An antibody Fv at the surface of an acyl carrier protein

The starting design is an antibody Fv that sits across short helices and neighbouring loops of an acyl carrier protein from Actinomycetota, with its heavy chain supplying most of the contacts. All structures are computed, and every effect on binding is a judgement of a predicted interface rather than a measurement.

Target sequence: MTTVAEPAQLHDLIADVLDLDPGTVTDADTPATLPAWTSLRHLQLVVTLEEVYAVSFAYEEVRDVPSIGFLRDLLRGKGAAV

Starting design: VH: EVQLEQSGAELMKPGASVKISCKATGYILTDYPLEWIKQRPGHSLEWIGEIAFLYGKIYYNEKVKGKVTFTADASSNTAYMQLSSLTSEDSAVYYCARNHGQASYWGQGTTLTVSS VL: DIELTQSPATLSVTPGDSVSLSCRASQSIKSYLHWYQQKSHESPRLLIKYASISMSGIPSRFSGSGSGTDFTLSINSVETEDFGVYFCQQGYKFPLTFGGGTKLDIK

A model of the two together, with the target as the first chain:
């Protein structure tokens, strides 16, 4: 068994996709506050979240996301334990 | 510096077709979604649609179904919007815009006049 | 389609006044509401993204608030350069839609 439950470690998953150190990401962060959160990395993030949490996003839901906190809310709305 | 530069004003006859260009400089066009927006004189802005390059998708407002076609040429870093079967209702200023990400960039607008 | 209703249609104000512009959505759009300024013969300029996030270079007298269906753009101490038309736009669902605009006239 893994020592880290993937649904409980959203911030660390996002930091990994963005190539940032663990613990540096917060719900208040935006594409404006994280320069590493580029358009390409955003697409990679969306794909990763769909795989990890077994969810599917419509393009409209994820084409432009205001913050990591809103992304958490989207995942919760789809039944992910985040 | 990021800029979106559009082709010049067009005067067209009803029934014709026109192609408006939008050249991106300062960034790679296909890295961000690009939107097209219409504004008739004295009216609000109307969303025509979006090219979502990284997703390989094009989205049109249903209201322009069959009227509009989006294309792009990556080698020239230029997007295009073609309008067909022109009528006086197509007379407007047309904008391309990149609104995704940290900042918003708009073309200067292309005025289309369709004269009877 | 999600309708955005802006009010009032026109505001006439004296420089130095503070004003609030309203945008109401026909259904919840969460915080996916953006505010634009358009001056005569110019392209729109994005002021506020996601209801309350000010864009770089926007004067601090502009602020946005709201969520769900009711949104407000506030301008504290209006300056003469602020006149023009203000549009709200929702980015929540396609087709993306704009409000009808509020014209800010300097008295």
């Amino acid at each position: 068994m893994t020592t880290v439950a993937e649904p409980a470690q959203l911030h660390d998953l996002i930091a990994d996709v963005l190539d940032l150190d663990p613990g540096t990401v917060t719900d208040a962060d935006t594409p404006a506050t994280l320069p590493a959160w580029t358009s390409l990395r955003h697409l990679q993030l969306v794909v990763t979240l769909e795989e990890v949490y077994a969810v599917s996003f419509a393009y409209e839901e994820v084409r432009d996301v205001p913050s990591i906190g809103f992304l958490r809310d989207l995942l919760r709305g789809k039944g992910a334990a985040v | 510096e990021v800029q979106l530069e559009q082709s010049g004003a067009e005067l067209m006859k009803p029934g014709a077709s026109v192609k408006i260009s939008c050249k991106a400089t300062g960034y790679i066009l296909t890295d961000y979604p690009l939107e097209w927006i219409k504004q008739r004189p004295g009216h609000s802005l109307e969303w025509i649609g979006e090219i979502a390059f990284l997703y390989g998708k094009i989205y049109y407002n249903e209201k322009v179904k069959g009227k509009v076609t989006f294309t792009a040429d990556a080698s020239s870093n230029t997007a295009y919007m073609q309008l067909s079967s022109l009528t006086s209702e197509d007379s407007a200023v047309y904008y391309c815009a990149r609104n995704h990400g940290q900042a918003s960039y708009w073309g200067q607008g292309t005025t289309l006049t369709v004269s009877s | 389609d999600i309708e955005l209703t802006q009010s009032p249609a026109t505001l006439s104000v004296t420089p130095g006044d503070s004003v609030s512009l309203s945008c109401r959505a026909s259904q919840s759009i969460k915080s996916y509401l953006h505010w634009y300024q358009q001056k005569s013969h110019e392209s729109p300029r994005l002021l506020i993204k996601y209801a309350s996030i000010s864009m770089s270079g926007i004067p601090s007298r502009f602020s946005g608030s709201g969520s769900g269906t009711d949104f407000t753009l506030s301008i504290n101490s209006v300056e003469t350069e602020d006149f023009g038309v203000y549009f709200c736009q929702q980015g929540y669902k396609f087709p993306l839609t704009f409000g009808g605009g509020t014209k800010l006239d300097i008295k």

Binder residues carry the prefix H: (heavy chain) or L: (light chain), target residues carry none, and numbering is sequential along each chain. Initially, CDR-H2 gathers around Tyr59, while H:Glu35 and H:Glu50 form salt bridges with Arg63. CDR-H3 reaches Ala32 and Asp64, and the light chain lies along Tyr59, Glu60, Arg63, Asp64 and Pro66. Each trial is made on, and compared with, the best design so far, called the reference.

The first trial concerns H:p.Ala52Val, at a CDR-H2 alanine that rests against Tyr59. The edit is predicted to hurt binding severely, and the Fv no longer has a reliable placement. The space beside the target's ring probably suits a methyl group but not a branched side chain.

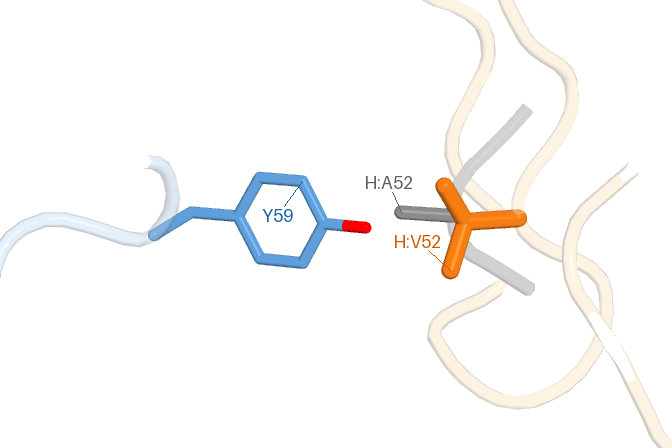
H:p.Ala52Val beside Tyr59, with the old side chain gray, the new one orange and target residues blue. These views use one predicted model apiece and draw its polar contacts as dashes; the text goes by what most predictions agree on, which may be fewer bonds.

Trial 2 combines H:p.Tyr55Arg + H:p.Gln102Lys + L:p.Tyr32Lys. H:Tyr55 lies against Leu43 and Tyr59, H:Gln102 meets Ala32, and L:Tyr32 grazes Glu61 and Leu74. One would expect this variant to bind far more weakly than the reference. No dependable complex emerges. Placing positive charges against largely nonpolar surfaces may be costly, although no single edit can be blamed.

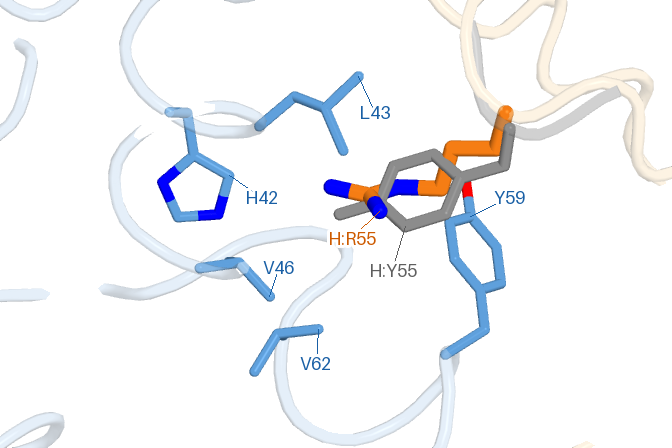
H:p.Tyr55Arg overlaid on the earlier pose, near His42, Leu43, Val46, Tyr59 and Val62.

Trial 3 pairs H:p.Gln102Tyr + L:p.Lys93Arg, replacing the CDR-H3 glutamine on Ala32 and a CDR-L3 lysine that only brushes Glu60. Predicted binding is greatly weakened relative to the reference. The orientation becomes uncertain, leaving no contacts from which to read a cause.

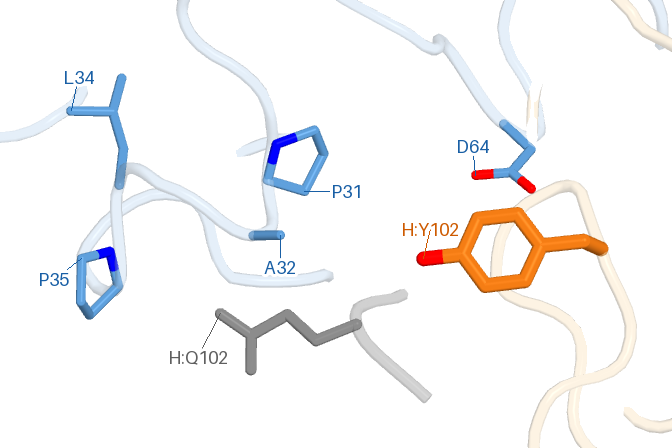
H:p.Gln102Tyr overlaid on the earlier pose, near Pro31, Ala32 and Asp64.

Trial 4, H:p.Ala52Ile, returns to the alanine against Tyr59. Introduced into this binder, it is a major setback for predicted binding. As with valine, the complex is poorly defined, which reinforces the inference that there is little room here.

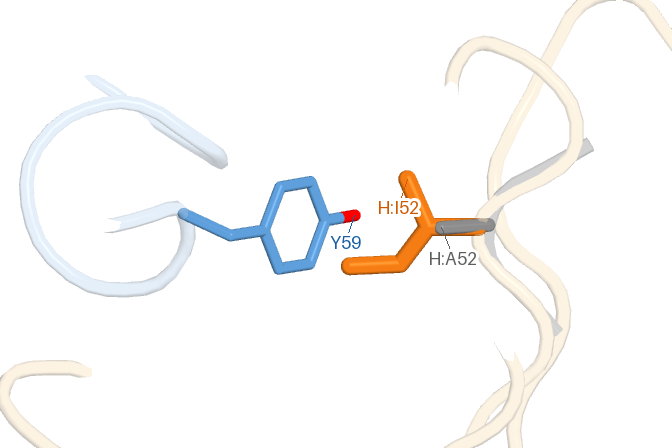
H:p.Ala52Ile overlaid on the earlier pose, beside Tyr59.

Trial 5 makes H:p.Gln102Tyr alone, again removing the glutamine that touches Ala32. The edit sharply impairs modelled binding and leaves the Fv without a settled position. In this background, then, the tyrosine is unfavourable even without the light-chain edit of trial 3.

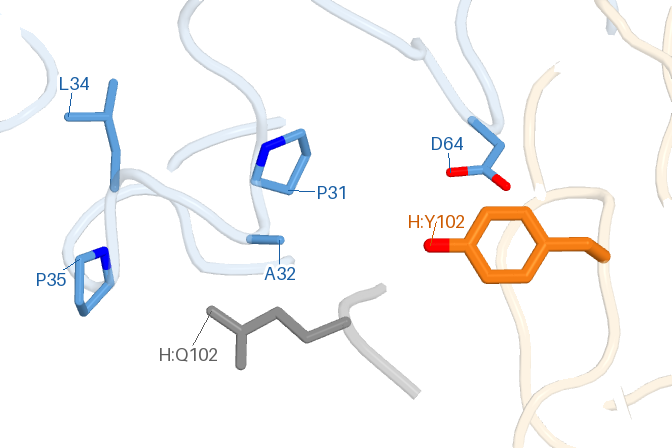
H:p.Gln102Tyr overlaid on the earlier pose, near Pro31, Ala32, Leu34 and Pro35.

Trial 6 turns to H:p.Glu35Trp, at the CDR-H1 glutamate that pairs with Arg63. It is predicted to hurt binding badly, and no trustworthy arrangement is found. Tryptophan cannot replace the salt bridge, and its bulk probably crowds the arginine.

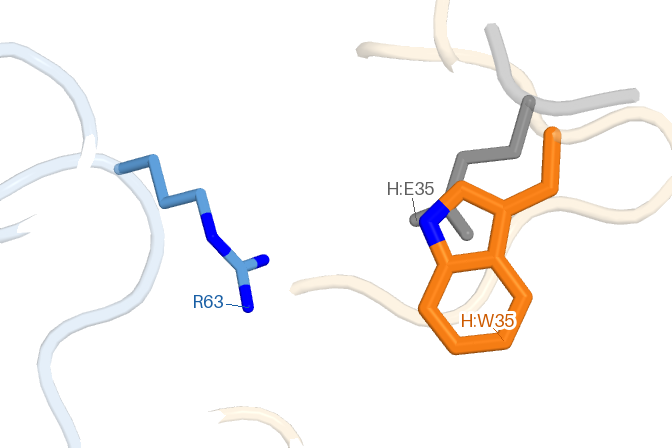
H:p.Glu35Trp beside Arg63.

Trial 7 combines H:p.Gln102Tyr + L:p.Gly91Leu + L:p.Lys93Arg. The glutamine contacts Ala32, while both CDR-L3 residues skim Glu60. One would expect this variant to bind more tightly, and it becomes the reference. H:Tyr102 spreads over Thr30, Pro31 and Ala32, L:Leu91 lightly touches Glu60 and Arg63, and L:Arg93 stays marginal. Only the leucine distinguishes this design from trial 3, so it makes the difference in this combination. Its faint contacts do not explain why, but replacing a flexible glycine may steady the loops.

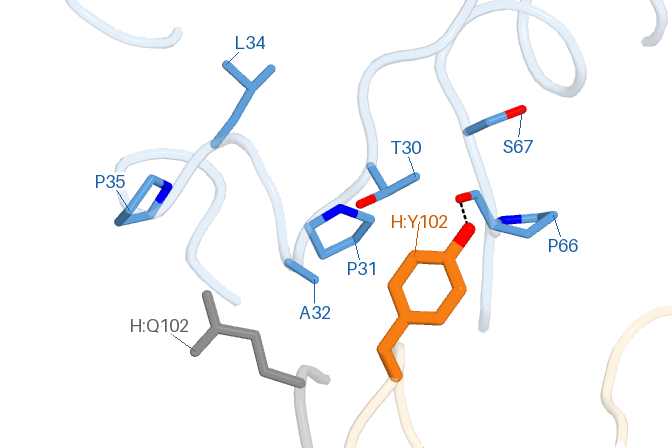
H:p.Gln102Tyr near Thr30, Pro31, Ala32 and Pro66.

Trial 8 makes L:p.Leu96Gln, at a CDR-L3 leucine on the fringe of Arg63. Predicted binding is essentially unchanged, and the reference stands. Glutamine keeps the same glancing contact, although H:Tyr102 loses touch with Pro31. So peripheral a contact seems to tolerate a polar side chain.

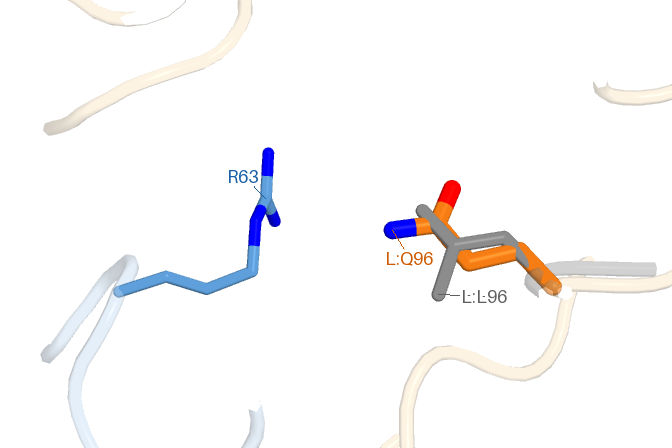
L:p.Leu96Gln beside Arg63.

Trial 9 exchanges aromatic residues through H:p.Tyr102Phe + L:p.Phe94Tyr. H:Tyr102 covers Thr30, Pro31 and Ala32, and L:Phe94 lies against Tyr59, Glu60 and Arg63. The pair is roughly neutral for predicted binding and is not retained. The Fv, however, docks differently: H:Phe102 meets Val46, Ala58 and Tyr59, while L:Tyr94 contacts Thr38 and Leu40 and hydrogen-bonds to the Leu40 backbone. The similar outcome therefore does not show that these rings are interchangeable in the original pose.

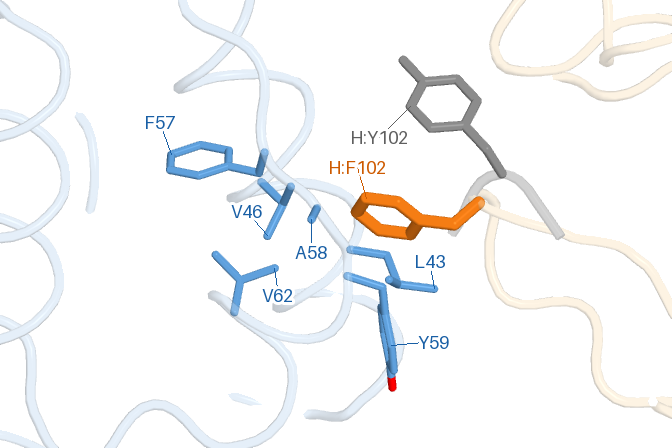
H:p.Tyr102Phe, with the old binder overlaid on the new pose, near Leu43, Val46, Ala58 and Tyr59.

Trial 10 alters CDR-L3 with L:p.Leu91Asp + L:p.Tyr92Lys + L:p.Phe94Tyr. L:Leu91 brushes Glu60 and Arg63, L:Tyr92 brushes Glu60, and L:Phe94 sits against both and Tyr59. Together the edits greatly impair modelled binding, and the docking becomes unreliable. An aspartate near Glu60 could be repelled, but its effect cannot be separated from the others.

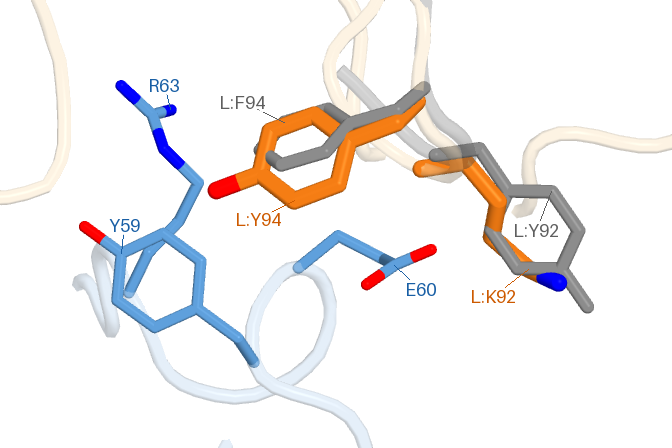
L:p.Phe94Tyr + L:p.Tyr92Lys overlaid on the earlier pose, near Tyr59, Glu60 and Arg63.

Trial 11 concerns H:p.Tyr59Asn, at the CDR-H2 tyrosine that leans on the target's own Tyr59. It is predicted to hurt binding greatly, with no well-defined complex remaining. A short, polar amide probably cannot replace the broad contact between the rings.

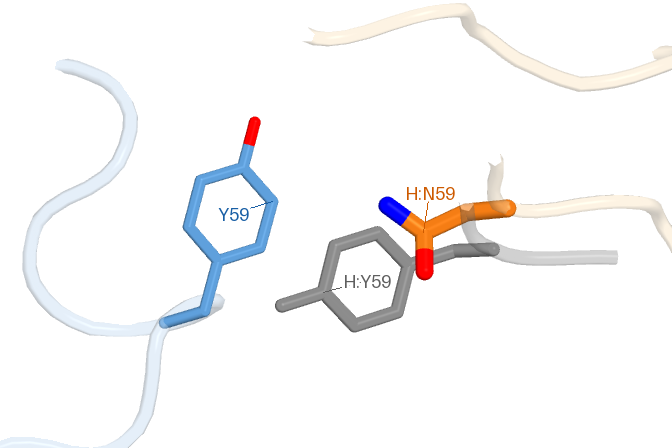
H:p.Tyr59Asn beside the target's Tyr59.

Trial 12 pairs H:p.Asp31Glu + L:p.Tyr32Met. H:Asp31 makes a backbone hydrogen bond to Ser39, and in the current reference L:Tyr32 contacts Phe70 and hydrogen-bonds to the Glu61 backbone. One would expect tighter binding from this variant, and both edits are carried forward. H:Glu31 preserves the bond to Ser39, while L:Met32 settles against Pro66 and Phe70. The gain comes despite losing the Glu61 bond, the H:Glu35 salt bridge with Arg63, and the contacts of L:Tyr50 with Phe70 and the Asp64 backbone. Flexible methionine may suit this nonpolar patch, but neither edit is tested alone.

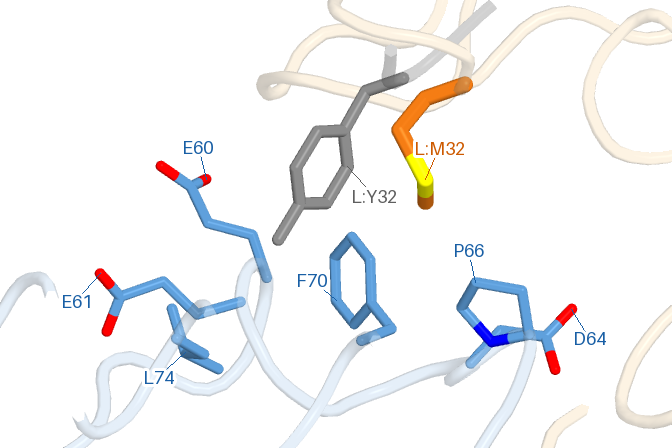
L:p.Tyr32Met near Glu61, Asp64, Pro66 and Phe70.

Trial 13 combines H:p.Tyr32Ile + H:p.Leu54Ala + L:p.Leu96Gln. Both heavy-chain residues press against Ser39, and L:Leu96 grazes Arg63. Predicted binding is much weakened relative to the reference. H:Ile32 only skims Ser39, H:Ala54 only skims Leu43, and L:Gln96 remains at the edge of Arg63. Since the glutamine was neutral in an earlier background, thinner packing around Ser39 is the likelier cause.

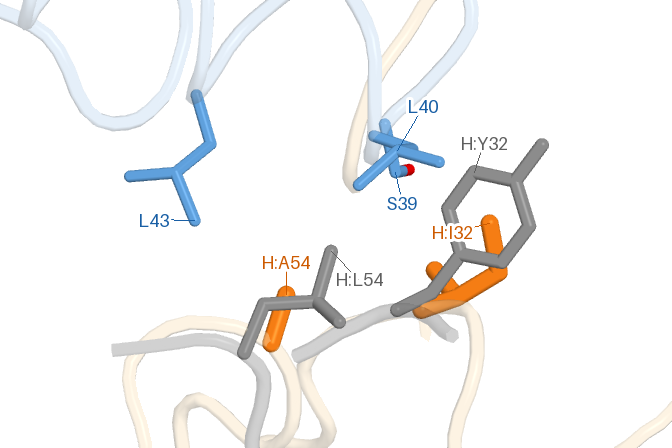
H:p.Leu54Ala + H:p.Tyr32Ile near Ser39, Leu40 and Leu43.

Trial 14 makes H:p.Pro33Leu, at a CDR-H1 proline in light contact with Ser39 and Tyr59. The edit is a large setback for predicted binding, and the placement of the Fv becomes doubtful. Such slight contacts hardly account for this; the proline may shape the loop, or leucine may be too large.

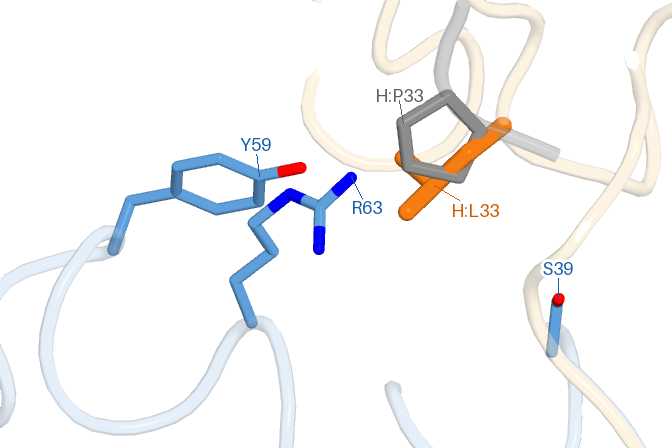
H:p.Pro33Leu near Ser39, Tyr59 and Arg63.

Trial 15 makes H:p.Gly101Phe, at a CDR-H3 glycine whose backbone hydrogen-bonds to Asp64. The edit greatly improves modelled binding and gives a new reference. The backbone bond survives, and the ring nestles among Pro31, Ser39, His42 and Val65. Elsewhere, H:Glu35 regains its salt bridge with Arg63 and L:Tyr50 gains contact with Val65. Phenylalanine appears to fill a hollow that glycine leaves empty, burying surface without sacrificing the existing bond.

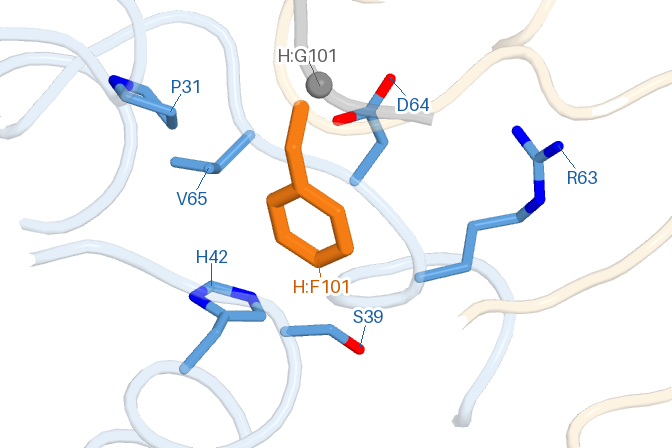
H:p.Gly101Phe among Pro31, Ser39, His42, Asp64 and Val65.

Trial 16 turns to H:p.Glu31Arg + H:p.Leu54Glu + H:p.Tyr59Thr. H:Glu31 bonds to Ser39 through its backbone, H:Leu54 covers Ser39 and Leu40, and H:Tyr59 meets Tyr59. The combination is predicted to hurt binding heavily. H:Arg31 keeps the backbone bond, and H:Glu54 stays in contact while adding hydrogen bonds to Ser39 and the Leu40 backbone. H:Thr59, however, has no lasting contact, though H:Lys57 now meets Tyr59. The H:Glu35 salt bridge and the contact of H:Phe101 with Val65 also disappear. In light of trial 11, the missing ring is a plausible contributor, and the new bonds do not compensate.

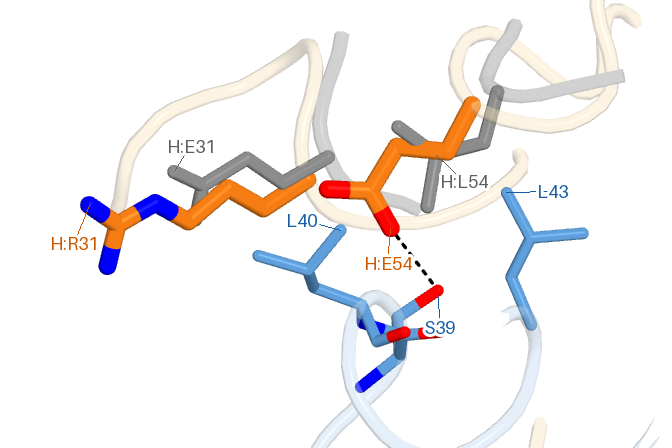
H:p.Leu54Glu + H:p.Glu31Arg near Ser39, Leu40 and Leu43.

Trial 17 combines H:p.Tyr55Leu + H:p.Tyr102Asn + L:p.Phe94Tyr. H:Tyr55 contacts Leu43 and Tyr59, and L:Phe94 contacts Tyr59, Glu60 and Arg63. H:Tyr102 now spans Thr30, Pro31, Ala32 and Pro66, hydrogen-bonding to the backbone of the last. One would expect far weaker binding than with the reference. No credible complex is obtained. The loss of aromatic surface on separate patches is a likely reason, though the individual effects are unresolved.

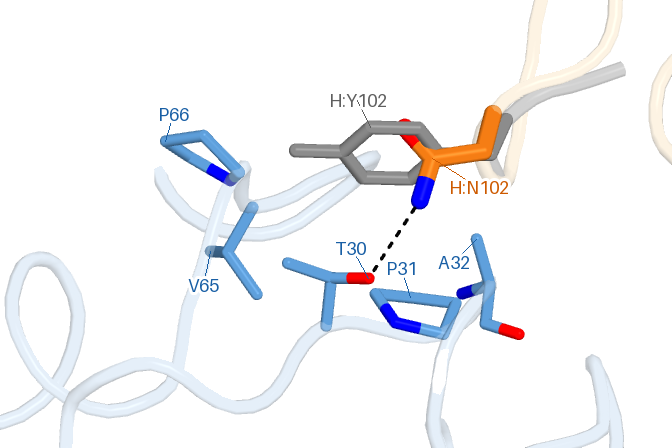
H:p.Tyr102Asn near Thr30, Pro31, Ala32, Val65 and Pro66.

Trial 18 pairs H:p.Glu31Tyr + H:p.Leu54Arg, replacing the glutamate whose backbone bonds to Ser39 and the leucine over Ser39 and Leu40. Predicted binding is greatly weakened. H:Tyr31 retains the bond, but H:Arg54 touches only Leu40. Alanine, glutamate and arginine at H:54 all occur in poorer variants, suggesting a preference for leucine's nonpolar bulk, although each comes with other edits.

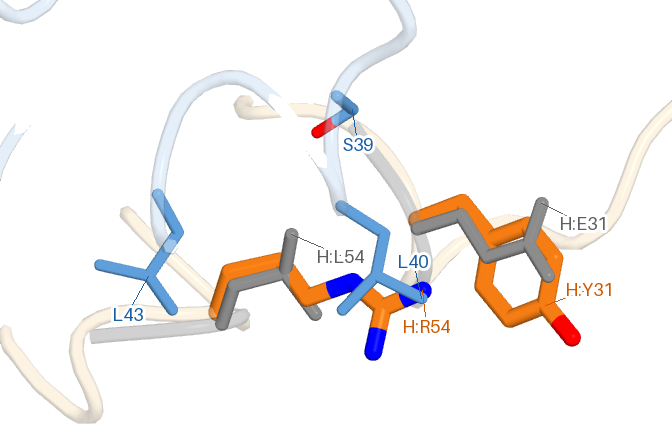
H:p.Leu54Arg + H:p.Glu31Tyr near Ser39, Leu40 and Leu43.

The best design overall is that of trial 15, which carries H:p.Asp31Glu + H:p.Gly101Phe + H:p.Gln102Tyr + L:p.Tyr32Met + L:p.Gly91Leu + L:p.Lys93Arg. Its interface is modelled with confidence, and it is predicted to bind far better than the starting design.

Final design: VH: EVQLEQSGAELMKPGASVKISCKATGYILTEYPLEWIKQRPGHSLEWIGEIAFLYGKIYYNEKVKGKVTFTADASSNTAYMQLSSLTSEDSAVYYCARNHFYASYWGQGTTLTVSS VL: DIELTQSPATLSVTPGDSVSLSCRASQSIKSMLHWYQQKSHESPRLLIKYASISMSGIPSRFSGSGSGTDFTLSINSVETEDFGVYFCQQLYRFPLTFGGGTKLDIK

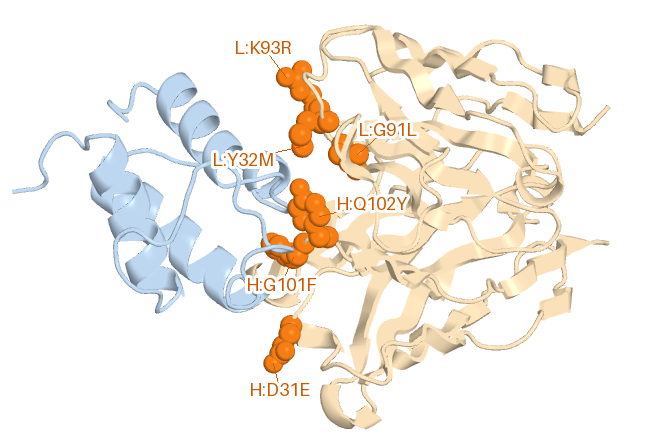
The final complex, with the target pale blue, the binder pale orange and side chains that differ from the start shown as orange spheres.

Against this target, the predictions favour close packing around a charged anchor. Arg63 is best met by the glutamates at H:35 and H:50, with H:His100 hydrogen-bonding alongside. Tyr59 favours a small residue at H:52, surrounded by aromatic rings at H:59 and probably H:55 and L:94. The clearest gain comes from phenylalanine at H:101, between Pro31, Ser39, His42 and Val65. Tyrosine at H:102 covers the adjoining loops, but is favoured only in designs that also carry L:Leu91. With less certainty, Ser39 and Leu40 suit the packing supplied by H:Tyr32 and H:Leu54, and Phe70 suits methionine at L:32.

The predictions argue against branched side chains at H:52, leucine in place of H:Pro33, a bulky ring in place of H:Glu35, and small polar residues at H:59. On the evidence of combined edits, they also discourage trading nonpolar or aromatic contacts for charged ones, even where new hydrogen bonds form.